Mutational analysis of a nanobody designed against Lrs14

The target was the helix-turn-helix transcriptional regulator Lrs14 from Sulfuracidifex, with the sequence: MNSQIEILDTARESIKCCYKISDTDFDCLVLLAKLGRPTSSEEMASVMNLSKTTVENSLKKLLDLDLIARQKSNDESRRIGRPKFIYTVSDELLNKIKEDLNRCAETIKNSISASS

The starting design was a nanobody (VHH) with the sequence: QVQLVESGGGLVQAGGSLRLSCAASGYIDDNTNFGWFRQAPGKEREGVAAMRDEVDFTLYADSVKGRFTISRDKGKNTVYLQMDSLKPEDTATYYCAANSLGRGGTVDTQWGQGTQVTVSS

Backbone model:
């Protein structure tokens, strides 16, 4: 029912630590997951009471980590001005996070074992 | 078009509590986002709390996390800010805001008149 959101919230600190992202970056991920549809940075900024620039900086970090995806949103009739981007959480987000957290944990474990 | 009226401000001793109310009237839909902002003299207006009720999303400024709670009563069209453990640095004019997407994807923000909160030591 709400298992994706519950898992994200439970793993907040581990996710932030392994990806080296801020609370703001994480909150952007949670909001996109809760909205559950393609969403613009302007709508996200509106919901979060943050500047568009702040939200876009967080979205770029999440894109670089492959935690979200973006597409160009064309005007329904034709393109006018600069293209607008819409964002979604990545397909199989939880599987991606599990794999990344496992790599993070193995890196730490190997470092400790090598230095014993 | 939304109209917002804040109330509940006042003078309170440090450590005390206060509940702000924001009565909303006019056109409101499920895509309207509510929030509280504050502005102290000589400082820029800053966001304090935000909510998008239909997806159960709330967000707080770091300086107020754990002390302030935003909520909404849809039956009364009223948004609240419960402020606990108040500190002198919380002294400011508090504004209720309603955000909606405007034409062309811009955010249209409607503001209340503000209510003064003064926290004395």

The site centred on helical target residues from D27 to L35 and from E43 to M48, together with the loop residue N49. In the starting model, the binder's CDR2 lay against L31, K34, L35, V47 and M48, while CDR1 and CDR3 met the target around S46. Residues are numbered sequentially along each chain, without an antibody numbering scheme. All structures and effects described here were computed, and none was confirmed by experiment. Each variant was made from the best design at that point, called the working design, and compared with it.

The first mutation, F57I in CDR2, was predicted to be strongly deleterious. The phenylalanine had packed against target L31, K34, V47 and M48, whereas the isoleucine variant could not be placed on the target with confidence. A shorter, branched side chain probably could not fill the hydrophobic space occupied by the ring.

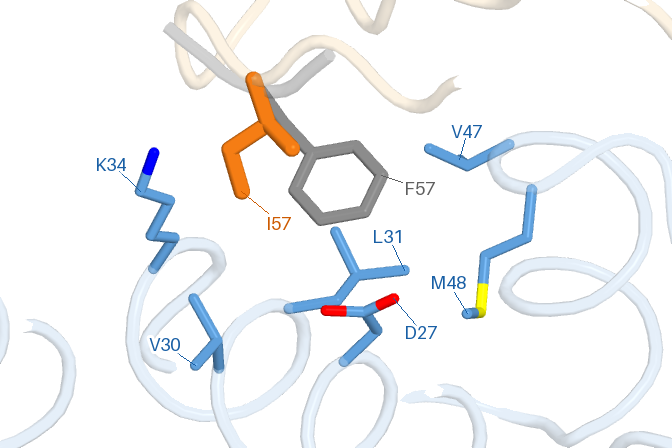
F57I, laid onto the earlier pose near target L31, K34, V47 and M48, with the old side chain gray, the new one orange and target residues blue. Here and below, any dashes link polar atoms that lie close in one sampled model; the text follows the consensus of the predictions, so the two can differ.

At the adjacent binder position, D56I was also predicted to be highly deleterious, and no reliable complex emerged. D56 had hydrogen-bonded to target K34 through its backbone, which isoleucine could in principle also do. The aspartate may have supported the shape of the loop or complemented the nearby lysine.

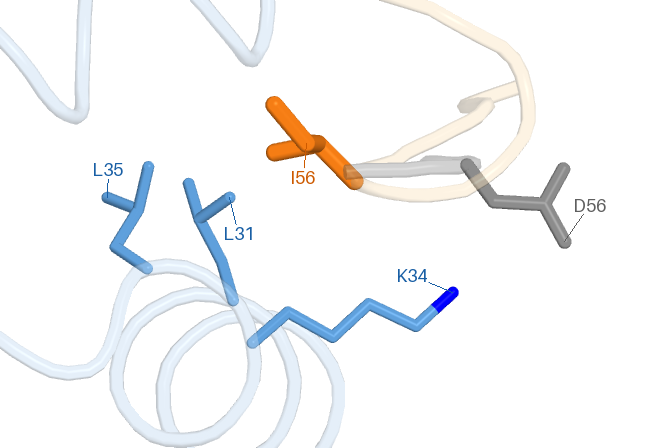
D56I, laid onto the earlier pose beside target L31, K34 and L35.

G105Y, in CDR3, was predicted to be beneficial. The glycine had only grazed target E42 and K84, but the tyrosine packed against S40, S73, K84 and I86 and made a backbone hydrogen bond to S40. Elsewhere, binder N31 gained a hydrogen bond to target R37, and binder N99 lost one to N49. The large ring appeared to reach surface that glycine had left uncovered, and this variant became the working design.

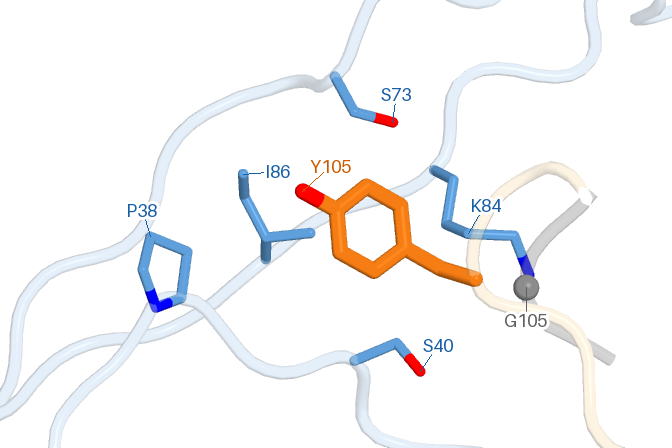
G105Y among target S40, S73, K84 and I86, with the old binder laid onto the new pose.

For T109Y, further along CDR3, the predicted effect was again beneficial. The threonine had no consistent contact, and the tyrosine only brushed target S46. Meanwhile, the hydrogen bonds from binder N31 to R37, A49 to N49 and Y105 to S40 disappeared. These contacts did not explain the gain, but Y109 was carried forward alongside Y105.

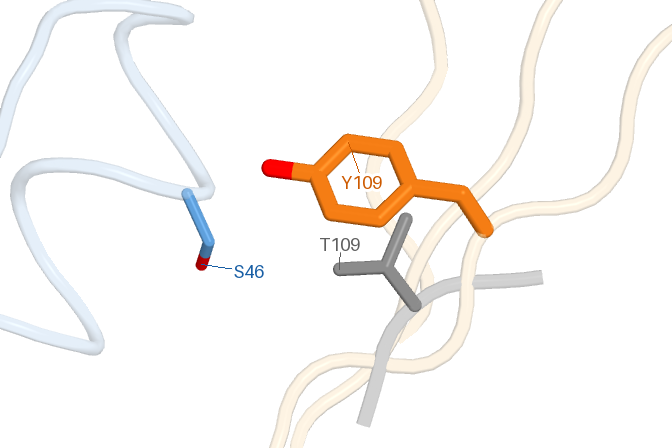
T109Y beside target S46.

Y105F, which removed the tyrosine's hydroxyl, was predicted to be deleterious. Y105 had rested against target K84 in the working design, whereas F105 lay against R78. The hydroxyl may have helped to position the ring on this polar part of the target.

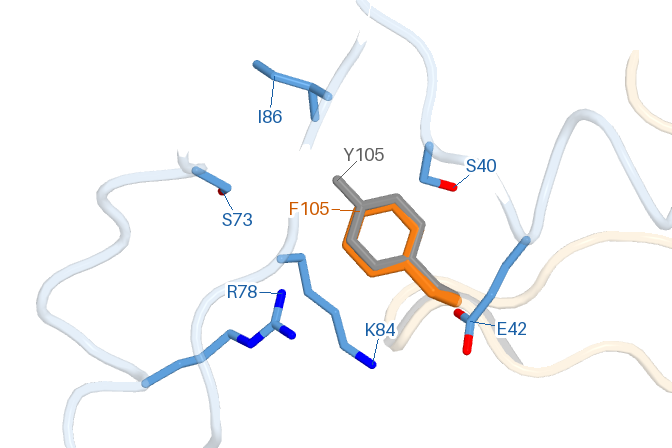
Y105F with target S40, E42, S73, R78, K84 and I86.

In CDR1, N33E was predicted to be severely deleterious. The asparagine had hydrogen-bonded to target S46 and packed on V47, and the glutamate variant had no dependable binding pose. A longer, charged side chain that cannot donate a hydrogen bond was plausibly a poor fit for this close, uncharged contact.

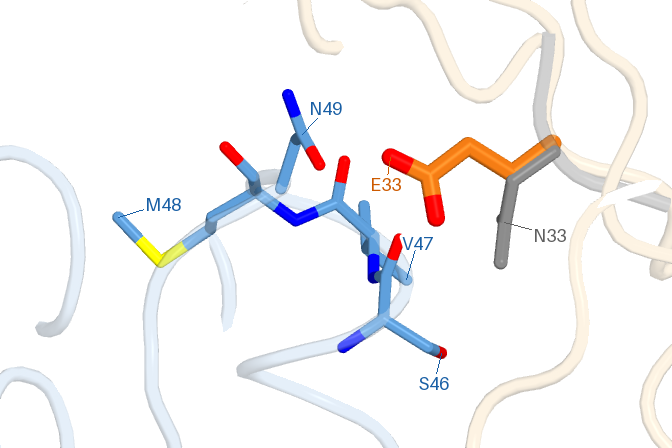
N33E, laid onto the earlier pose near target S46, V47, M48 and N49.

The predicted effect of R52Q, in CDR2, was strongly deleterious. The arginine had formed a salt bridge with target E43 and packed on V47, despite lying near the positively charged R37. Glutamine kept the V47 contact, and binder N99 gained a hydrogen bond to S46, but the salt bridge was gone. Pairing with E43 therefore seemed to outweigh any repulsion from R37.

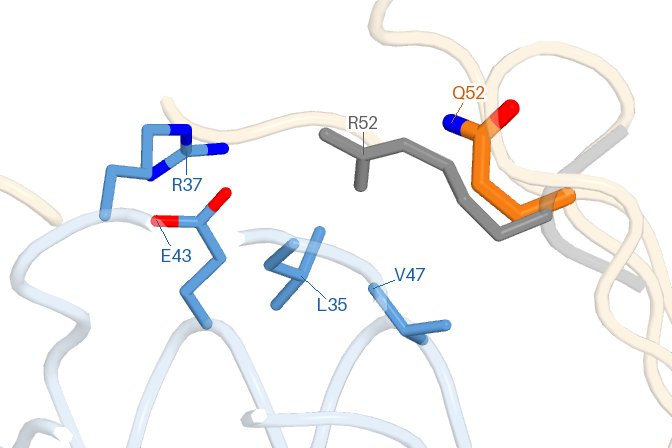
R52Q with target L35, R37, E43 and V47.

F57Y was predicted to be highly deleterious. Although the aromatic ring was retained, the packing on target L31, K34, V47 and M48 gave way to an uncertain pose. The added hydroxyl may have been too bulky or too polar for this space. Together with F57I, this suggested a requirement for both the shape and the nonpolar character of phenylalanine.

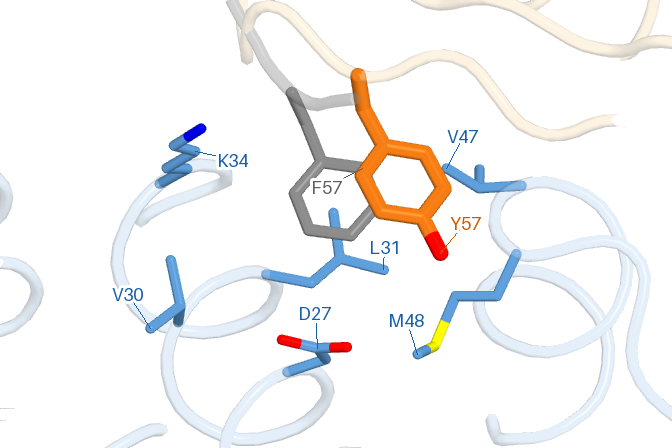
F57Y with target D27, V30, L31, K34, V47 and M48.

L101A, in CDR3, proved deleterious in the prediction. Alanine still touched target E43, as leucine had, but binder N33 lost its hydrogen bond to S46. The larger leucine may have helped to seat the neighbouring contacts against this helix.

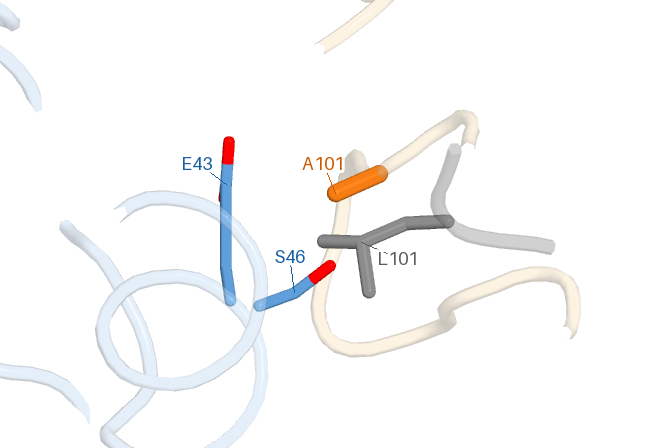
L101A beside target E43 and S46.

A strongly deleterious effect was predicted for N99I, also in CDR3. The asparagine had packed against target S46 and hydrogen-bonded to its backbone, and with isoleucine the binder had no well-defined placement. A hydrocarbon side chain cannot form such a bond and might have left a polar backbone group without a partner.

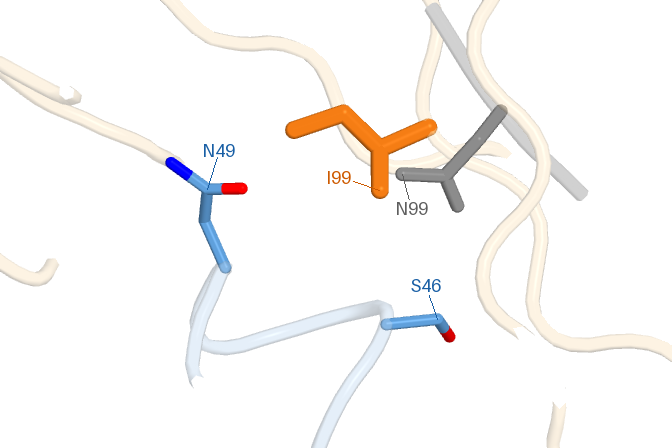
N99I, laid onto the earlier pose near target S46 and N49.

R52G was predicted to be severely deleterious. Glycine offered neither the charge that had paired with target E43 nor the side chain that had lain against V47, and no trustworthy complex was obtained. This was consistent with both contacts helping to anchor CDR2.

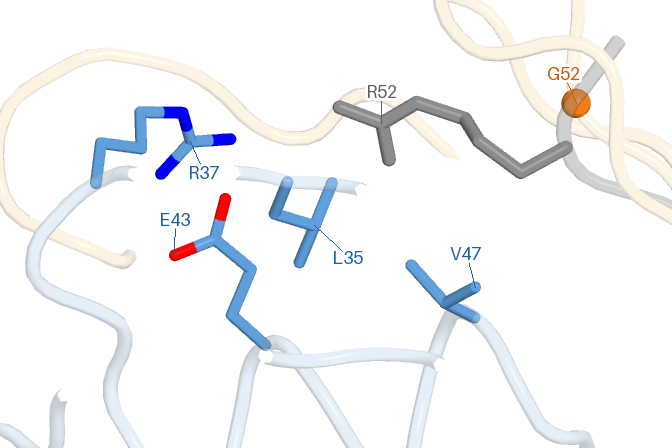
R52G with target L35, R37, E43 and V47.

G104P, in CDR3, was predicted to be deleterious. Neither the glycine of the working design nor the proline made a steady contact with the target. Any cause was probably indirect, such as proline restricting the backbone immediately before Y105.

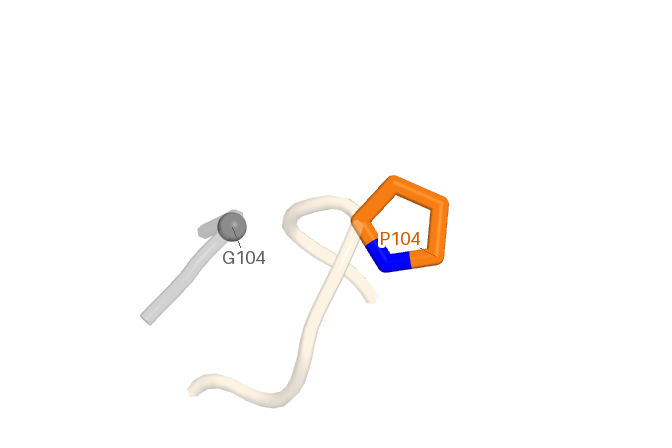
G104P, with no target residue close enough to be drawn.

For R52N, the prediction was strongly deleterious. The arginine's contacts with target E43 and V47 were replaced by a pose too uncertain to interpret. Asparagine, like glutamine and glycine, is shorter than arginine and uncharged, which pointed to a need for a long, positive side chain reaching E43.

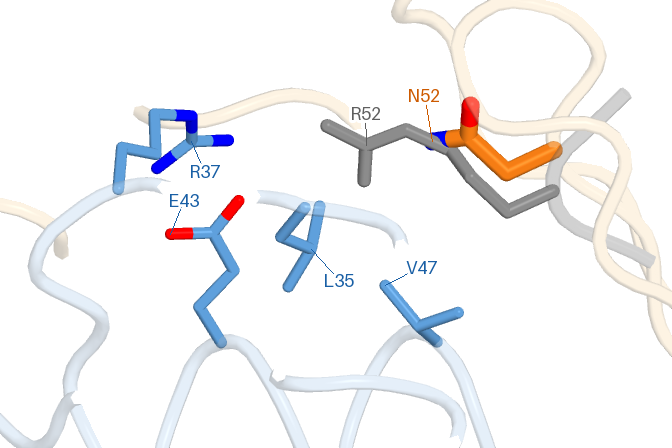
R52N with target L35, R37, E43 and V47.

G104R was predicted to be deleterious. Like glycine, the arginine found no consistent partner on the target, so contacts did not account for the result. Added positive charge may have been unfavourable near a target loop rich in arginine and lysine.

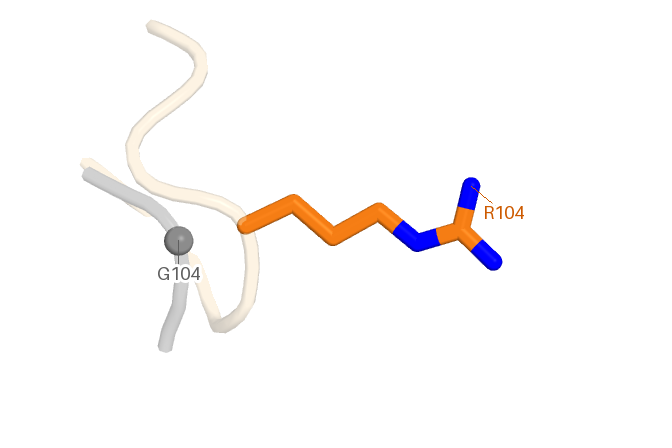
G104R, with no target residue near enough to be shown.

The conservative mutation L101I had a deleterious predicted effect. Both isomers packed against target E43, leaving no clear difference in contacts. Since alanine had also fared worse, the position may have favoured leucine's particular reach and shape over hydrophobicity alone.

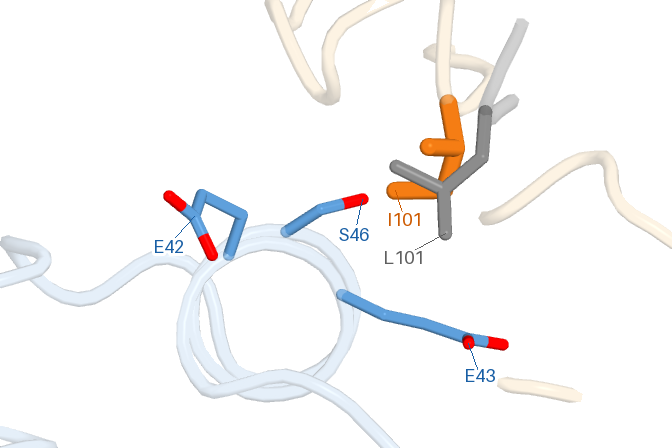
L101I beside target E42, E43 and S46.

G104D was predicted to be beneficial. The aspartate, like the glycine before it, made no steady contact with the target. A longer-range attraction to target R78 would fit the opposite effects of aspartate and arginine here, although altered loop conformation was also possible. This variant became the working design.

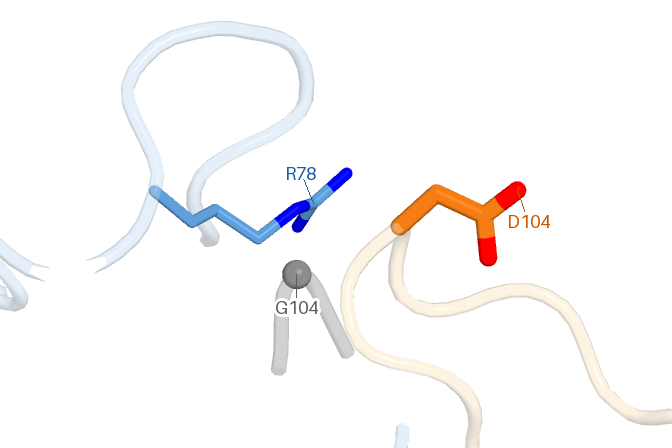
G104D near target R78.

The best design overall thus combined G104D, G105Y and T109Y, all in CDR3. It was predicted to be far better than the starting design and had a confidently modelled interface. Its sequence was: QVQLVESGGGLVQAGGSLRLSCAASGYIDDNTNFGWFRQAPGKEREGVAAMRDEVDFTLYADSVKGRFTISRDKGKNTVYLQMDSLKPEDTATYYCAANSLGRDYTVDYQWGQGTQVTVSS

In this model, binder Y105 packed on target E42 and P83 and hydrogen-bonded to D75, while Y109 hydrogen-bonded to N49. The partners of Y105 had shifted between models, so its exact placement was less certain than the preference for tyrosine.

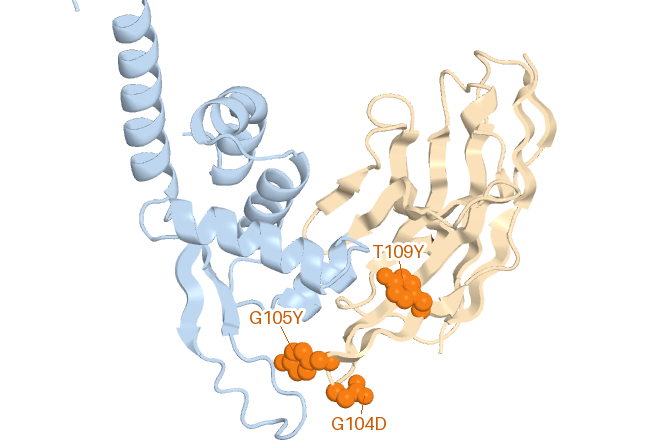
The final complex, with the target pale blue, the binder pale orange and side chains that differ from the start shown as orange spheres.

Taken together, the predictions favoured a binder anchored by phenylalanine at position 57, against target L31, K34, V47 and M48, and by arginine at 52, paired with E43. They favoured small, neutral amides at binder positions 33 and 99 for hydrogen bonding around target S46, leucine at 101 against E43, and aspartate at 56 beside K34. Binder V55 and L59 added packing but were not varied. The predicted gains came from tyrosines at 105 and 109 and aspartate at 104. The changes most strongly disfavoured were isoleucine or tyrosine at 57, loss of the arginine at 52, glutamate at 33, and isoleucine at 56 or 99. Less severe, but still disfavoured, were alanine or isoleucine at 101, proline or arginine at 104, and removal of the hydroxyl at 105.